The target was a polymerase beta nucleotidyltransferase domain-containing protein from Saganbacteria.

Target sequence: MRSAMIADEKTIKNSIEFIKDKISPEKIYLFGSYAKGNPTAASDLDFLIIKTTTLPKHKRAWPLYSLDKSKKIGFPIGIDFIVYTPEEFNIQINEPNSLAGEVARTGKLLYERK

Starting antibody Fv, with heavy and light chains each numbered sequentially: VH: EVKLEESGGGLVQPGGSMKLSCAASGFKYGYPPIDWVRQSPEKGLEWVAEIYLEKDDGAIHYAESVKGRFTVSRDDSKSSVYLQMNSLRAEDTGIYYCSGLQQKYWGQGTLVTVSA VL: QVVLTQSPGIMSASPGEKVTITCSASSSVLLVYWFQQKPGTSPKLWIYSTDNLASGVPARFRGSGSGTSYSLTISRMEAEDAATYYCQQQSLSQHTFGGGTKLEIK

Structure prediction before any mutation:
Amino acid sequence: MRSAMIADEKTIKNSIEFIKDKISPEKIYLFGSYAKGNPTAASDLDFLIIKTTTLPKHKRAWPLYSLDKSKKIGFPIGIDFIVYTPEEFNIQINEPNSLAGEVARTGKLLYERK
Amino acid sequence: EVKLEESGGGLVQPGGSMKLSCAASGFKYGYPPIDWVRQSPEKGLEWVAEIYLEKDDGAIHYAESVKGRFTVSRDDSKSSVYLQMNSLRAEDTGIYYCSGLQQKYWGQGTLVTVSA
Amino acid sequence: QVVLTQSPGIMSASPGEKVTITCSASSSVLLVYWFQQKPGTSPKLWIYSTDNLASGVPARFRGSGSGTSYSLTISRMEAEDAATYYCQQQSLSQHTFGGGTKLEIK
């Protein structure tokens, strides 16, 4: 049975710290229904993470799907981690139907490395 | 170039109605959510409402102070957002701005005066 | 609903002075934004996502904070920095502003 609860700001904050600890990203965006303020209990938290890396896309998020995710985030919820390089984001941002385009319109920048 | 332009303000009696318009164009990555923010000497800046494009789930959010009295809508064919204000009160007096992309861009504002 | 309280409401600073404006939230928030407004103009986004300077904002400005306590700091006041500054929280479905801080040059 899936949780009937919507993630709160504490869960989002814990997710940011978890992502930073695991992969040291340049930026973290929230997107999807949580960023638009209309999540349901069935909604996943959706993060677009910007990280300089040579790894292929399907390997970039692997450390984030570790067994300790639930402990660190503190809330059993579906979370989608998508990792782009800065170059990929900057190229795709010009395509209005792309994920980067959606994030440019409705995403929320939660973290940017100094 | 991003351009936001409010119109429709003026003088209205308490209990009356008024509809504001915001023409919004020039957004590089598609049309973002548009917000209404008002300003008065007594309260400073006050967020009023936000509306998402229909293809971005069409979410609509209101400040508690205006729920039930104000309705925000959009006409995508005109690249415009509207604020229908009903049951107006003296405390609704202020300059009404539309803004876009999480208040990065602002229009010049339109004055609404609610006075007997 | 989250209430943001700015302090002080009004302050003066001499050129070269360090300025700190605070924004306290009634409950924990994720991010705080800052806006600068000069008389007769629309607000301008000044600091976004707590500590990122908007385009064109001088490097003497800094944003910081977390939880319920946030601040805007000017390392050395300049005459052009005289303005009203507003903090804002942008939660997932509600956005609230602080009451503003009017910063004057001595």

However plausible they look, all structures and binding effects here were computed, not measured.

With heavy D56E and heavy L101M in place, predicted binding was far weaker than for the incumbent, the starting design. Heavy Asp56 had formed a salt bridge with target Arg105 and touched target Thr106, while heavy Leu101 lay against the same arginine. Lengthening both side chains may have crowded it, but no reliable pose emerged to show this.

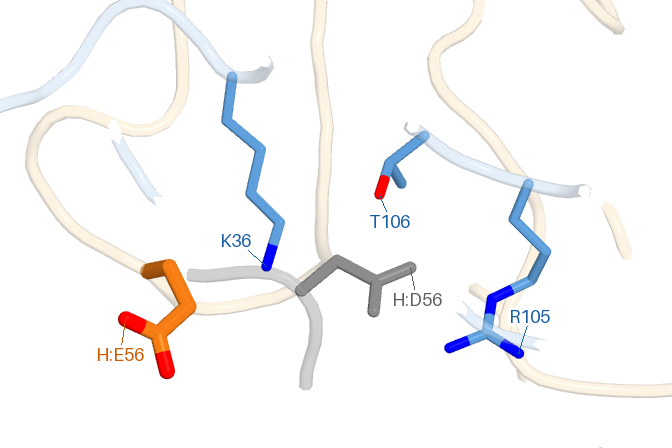
Heavy D56E overlaid on the earlier pose near target Lys36, Arg105 and Thr106, with the old side chain gray, the new one orange and target residues blue. Here and below, any dashes link polar atoms that lie close in one sampled model; some don't hold up in repeat predictions, and the text doesn't count them.

Should the binder carry heavy Y31I and light Y33F, the prediction went, its affinity would fall sharply. Heavy Tyr31 had only grazed target Arg105, and light Tyr33 had made no consistent target contact. The design could not be placed with confidence, and those sparse contacts did not explain why.

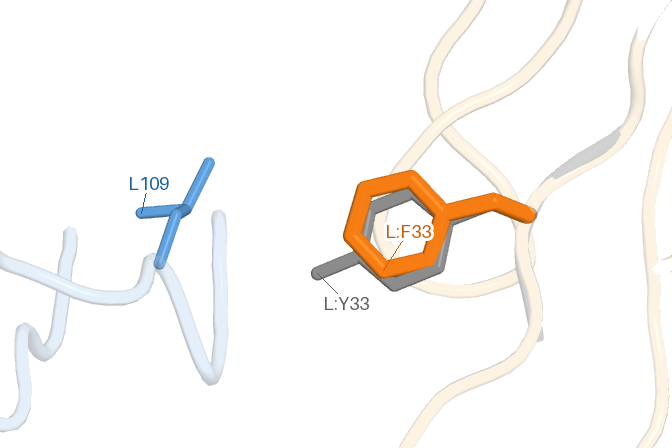
Light Y33F overlaid on the earlier pose, with target Leu109.

Modelling of light L30M with light L92K placed the design far below the incumbent. Light Met30 kept leucine's packing on target Glu9 and Ile12 and added a backbone hydrogen bond to Glu9, but lost Lys13. Light Lys92 gave up both the packing on target Tyr34 and a backbone hydrogen bond with Gly37, suggesting that a charge suited this greasy spot poorly. Heavy Lys55 gained a hydrogen bond to target Asn97, but heavy Tyr52 and His61 lost theirs to the target backbone.

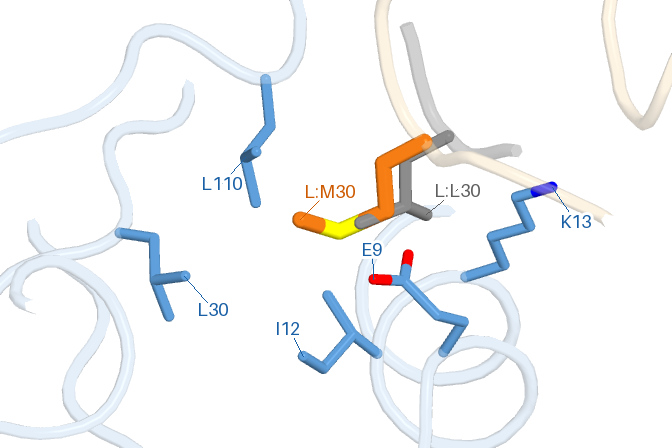
Light L30M with target Glu9, Ile12, Lys13, Leu30 and Leu110.

Carrying light L30F and light Y33N, the binder was predicted to interact far more weakly than the incumbent. Light Leu30 had fitted against target Glu9, Ile12 and Lys13, where a rigid ring may have been too bulky. Removing the ring at light 33 could instead have unsettled the antibody itself. Without a dependable pose, neither idea could be checked.

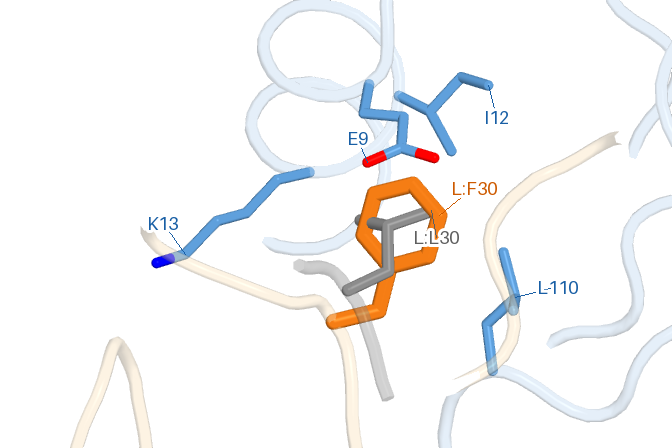
Light L30F with target Glu9, Ile12, Lys13 and Leu110.

By the model's reckoning, the design with heavy Y29I and light Y48I was a much weaker binder than the incumbent. Heavy Tyr29 had rested on target Ile93 and Ala104, and light Tyr48 on target Leu109. Isoleucine is hydrophobic too, but perhaps lacked the reach and flat face to cover these patches. Its placement remained uncertain.

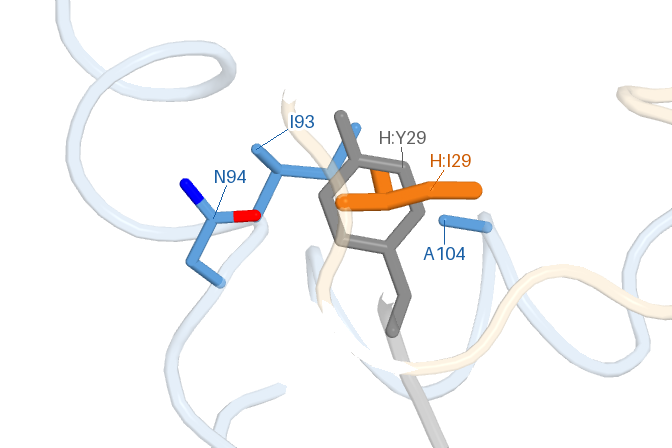
Heavy Y29I with target Ile93, Asn94 and Ala104.

The design with heavy Y31N and heavy Y52F was predicted to bind more avidly than the incumbent, and replaced it. Heavy Asn31 skimmed target Arg105 just as tyrosine had. Heavy Phe52, in CDR-H2, kept the packing on target Lys36 and Thr106 but dropped the hydrogen bond to the Ala35 backbone. That bond was evidently dispensable, though the contacts did not account for the gain.

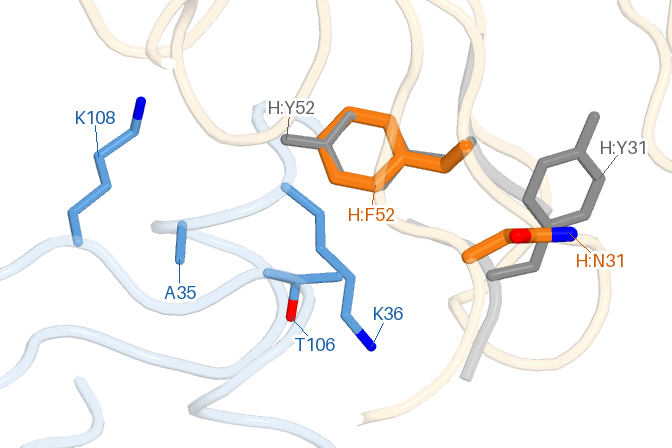
Heavy Y52F and Y31N with target Ala35, Lys36, Thr106 and Lys108.

With heavy L53A and light L92F in place, predicted binding was stronger than for the incumbent, and both mutations were carried forward. Heavy 53 had no lasting target contact as either residue. In CDR-L3, light Phe92 held on to target Tyr34 and also reached Ile12. Wider hydrophobic coverage plausibly outweighed the packing lost by heavy Pro33, Asp57 and Ala59, although L92F was never tested alone.

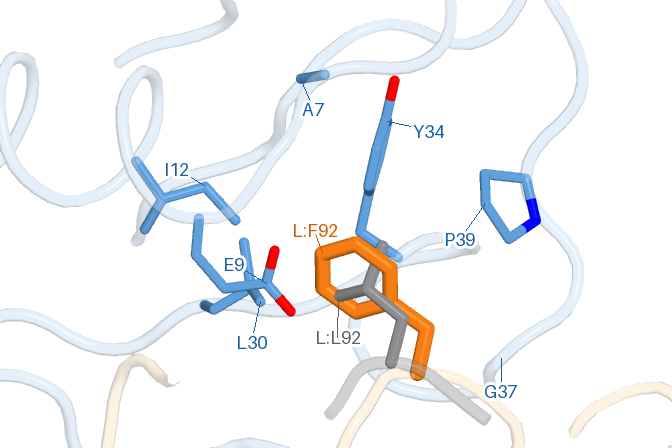
Light L92F with target Ala7, Glu9, Ile12, Leu30, Tyr34, Gly37 and Pro39.

Were the binder to carry heavy D56E and light S91R, its affinity was expected to fall. Heavy Glu56 preserved the salt bridge with target Arg105 but no longer touched Thr106. Light Arg91 made a new salt bridge with target Glu9, which serine had hardly reached, and heavy Pro33 gained packing. The extra charge pair was not enough, perhaps because the shorter aspartate fitted better at heavy 56.

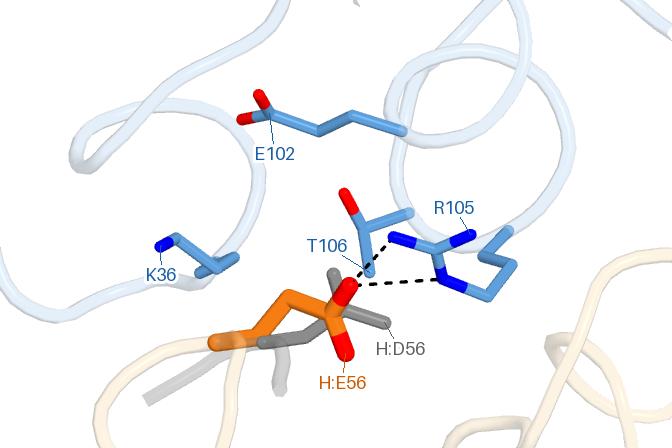
Heavy D56E with target Lys36, Glu102, Arg105 and Thr106.

Computation put the design with heavy P33W and light L31A far below the incumbent. Heavy Trp33 pressed on target Thr106 and Lys108, a region proline had only brushed, while light Ala31 lost leucine's contact with target Leu110. Despite gains elsewhere, hydrogen bonds vanished between heavy Gln102 and the target Gly107 backbone, and between light Gln90 and target Lys108. The indole may have displaced those partners while alanine left a hydrophobic gap.

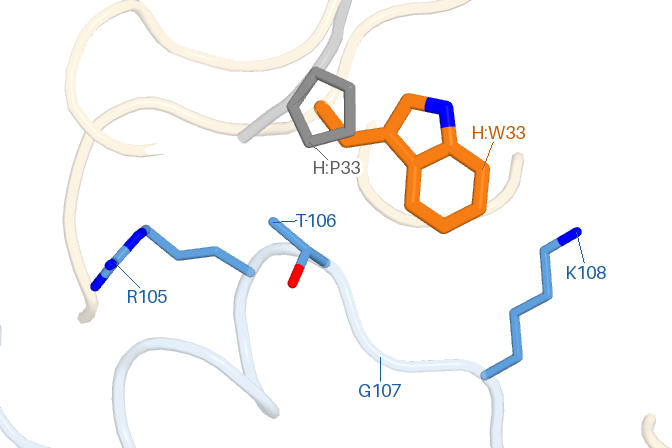
Heavy P33W with target Arg105, Thr106, Gly107 and Lys108.

Carrying heavy F52Y and heavy D57G, the binder formed a predicted interaction that roughly matched that of the incumbent, which stayed. Heavy Tyr52 restored the hydrogen bond to target Ala35. Heavy Gly57 surrendered aspartate's salt bridge with target Lys36, but neighbouring heavy Asp56 gained a backbone hydrogen bond to that lysine. These exchanges may have cancelled out.

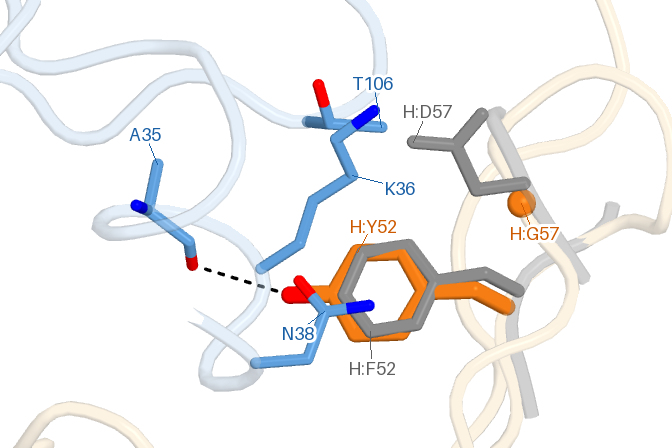
Heavy F52Y and D57G with target Ala35, Lys36, Asn38 and Thr106.

In the model's estimate, the design with heavy D57G and light Q90D was a stronger binder than the incumbent, and it took over. Heavy Gly57 again lost the salt bridge to target Lys36 as heavy Asp56 gained the backbone bond. Light Asp90 turned glutamine's hydrogen bond with target Lys108 into a salt bridge, a plausible source of the gain, though retaining heavy Phe52 could also have mattered. Light Phe92 traded target Ile12 for target Leu30, and heavy Pro33 regained target Thr106.

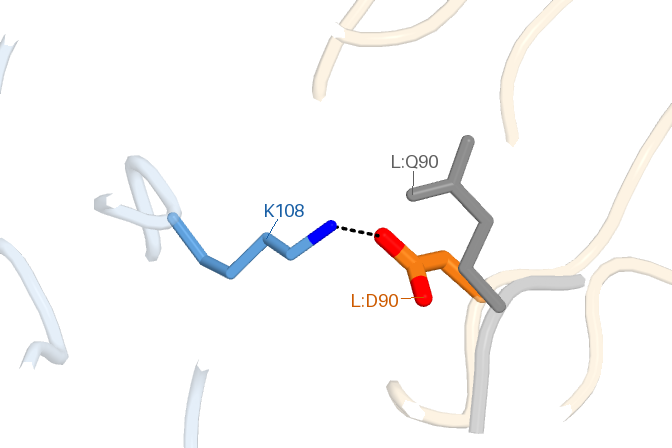
Light Q90D with target Lys108.

The design with heavy D56S and light S49D was predicted to bind far less avidly than the incumbent. Heavy Asp56 had engaged target Lys36, Arg105 and Thr106, and serine could not supply its charge. Light Ser49 had hydrogen-bonded to the target Leu109 backbone, using a group that can donate hydrogen as a carboxylate cannot. Either loss might have explained the lack of a settled pose.

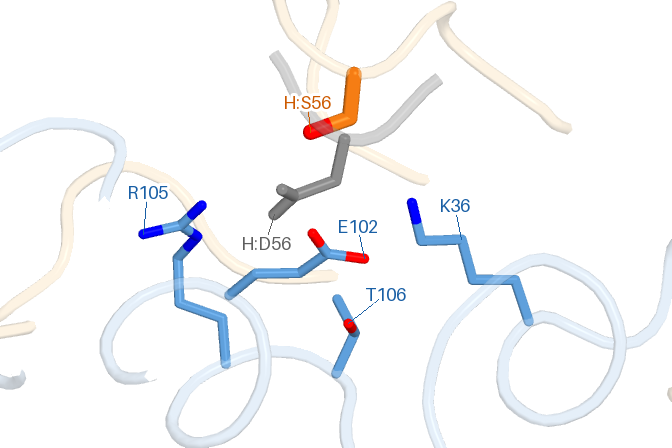
Heavy D56S overlaid on the earlier pose, with target Lys36, Glu102, Arg105 and Thr106.

With light D90P and light S93G in place, modelled binding was weaker than for the incumbent. Light Pro90 had no charge to offer target Lys108 and scarcely met it, while light Gly93 lost most of serine's contact with target Gly37. Light Phe92, between them, exchanged target Ala35 for Ile12. The loop seemed to have loosened its hold.

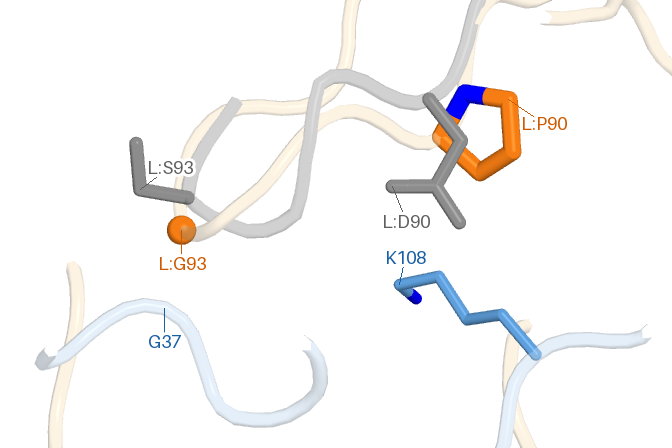
Light D90P and S93G with target Gly37 and Lys108.

If the binder carried light S49D and light D90P, its affinity was predicted to drop steeply. Light Asp49 lost the hydrogen bond to target Leu109, light Pro90 again forfeited the salt bridge, and light Asn52 lost its bond to target Lys114. The drop exceeded that of the preceding Pro90 design, suggesting that aspartate was costly at light 49, possibly also because acidic target Glu112 lay nearby.

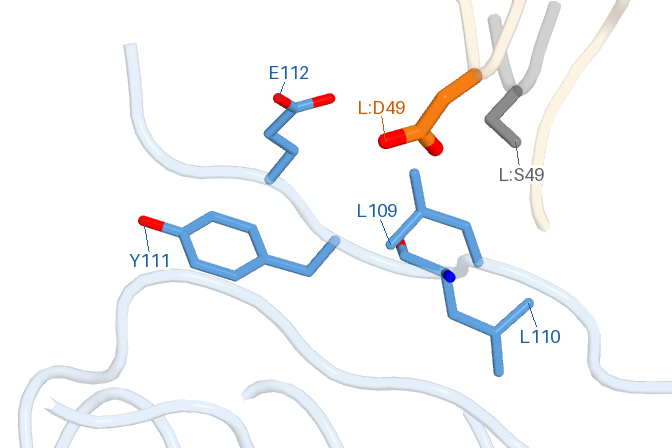
Light S49D with target Leu109, Leu110, Tyr111 and Glu112.

Modelling of heavy F52M with light S93T ranked the design below the incumbent. Heavy Met52 still lay on target Lys36 but missed Thr106, and light Thr93 made only glancing contact where serine had packed on target Gly37. Heavy Lys55 and Asp56 lost hydrogen bonds, although some packing appeared nearby. Since phenylalanine and tyrosine had both spanned Lys36 and Thr106, a ring appeared to suit heavy 52.

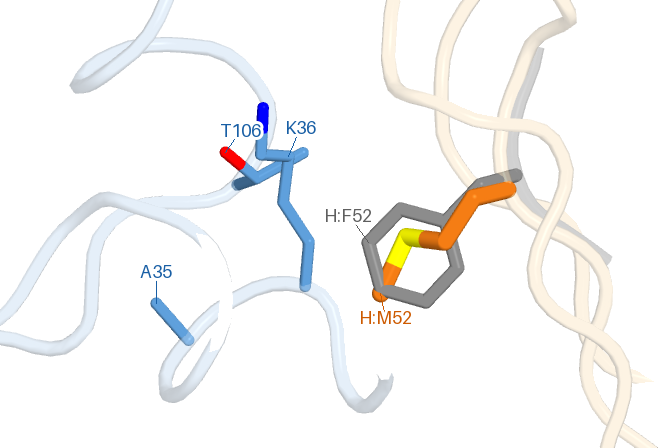
Heavy F52M with target Ala35, Lys36 and Thr106.

Carrying heavy D56E and light L30D, the binder made a far weaker predicted interaction than the incumbent. No trustworthy pose was found. Heavy Glu56 had earlier proved able to pair with target Arg105, so suspicion fell more on light Asp30, which replaced a leucine packed on target Glu9, Ile12 and Lys13 with a charge likely to repel Glu9.

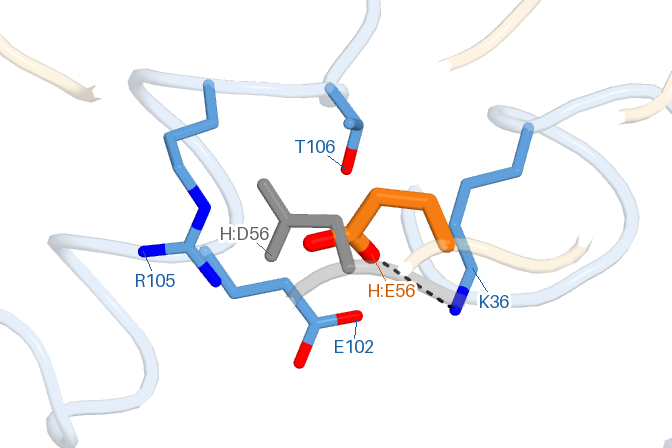
Heavy D56E with target Lys36, Glu102, Arg105 and Thr106.

By the model's reckoning, the design with heavy N31S and light F92Y was a much poorer binder than the incumbent. Heavy Ser31 remained marginal to target Arg105. Light Phe92 had nestled among target Leu30, Tyr34, Ala35 and Lys108, whereas Tyr92 merely grazed Glu9, and heavy Leu101 came off target Arg105. The pocket may have had no room or partner for a hydroxyl.

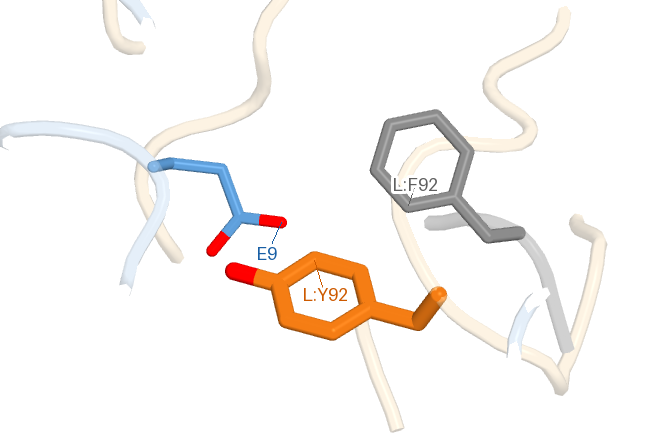
Light F92Y with target Glu9, the old binder overlaid on the new pose.

The best design overall was therefore the one that introduced heavy D57G with light Q90D, and it also carried heavy Y31N, Y52F and L53A and light L92F. It was predicted to bind far better than the start, with a confidently modelled interface.

Its sequence was: VH: EVKLEESGGGLVQPGGSMKLSCAASGFKYGNPPIDWVRQSPEKGLEWVAEIFAEKDGGAIHYAESVKGRFTVSRDDSKSSVYLQMNSLRAEDTGIYYCSGLQQKYWGQGTLVTVSA VL: QVVLTQSPGIMSASPGEKVTITCSASSSVLLVYWFQQKPGTSPKLWIYSTDNLASGVPARFRGSGSGTSYSLTISRMEAEDAATYYCQQDSFSQHTFGGGTKLEIK

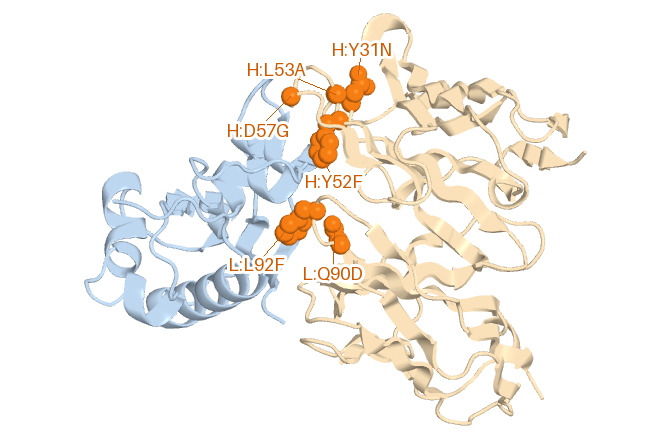
The final complex, with the target pale blue, the binder pale orange and side chains that differ from the start as orange spheres.

Because mutations came in pairs, individual preferences remained inferences. The predictions favored hydrophobic coverage of the target: phenylalanine at light 92 among target Leu30, Tyr34, Ala35 and Lys108, an aromatic ring at heavy 52 across Lys36 and Thr106, and leucines at light 30 and 31 against Ile12 and Leu110. They also favored keeping tyrosines at heavy 29, over target Ile93 and Ala104, and light 48, over Leu109.

Around this packing, they favored short acids facing the target's basic residues: heavy Asp56 with Arg105, light Asp90 with Lys108 and the unmutated light Asp51 with Lys114. Light Ser49, heavy His61 and heavy Gln102 supplied hydrogen bonds to the target backbone, and light Ser93 fitted against target Gly37. The salt bridge from heavy 57 and the hydroxyl at heavy 52 appeared expendable.

The predictions went against designs with lysine or tyrosine at light 92, aspartate at light 49, proline at light 90 or tryptophan at heavy 33, and against every tested replacement of heavy Asp56, light Leu30, light Tyr33 or light Ser93.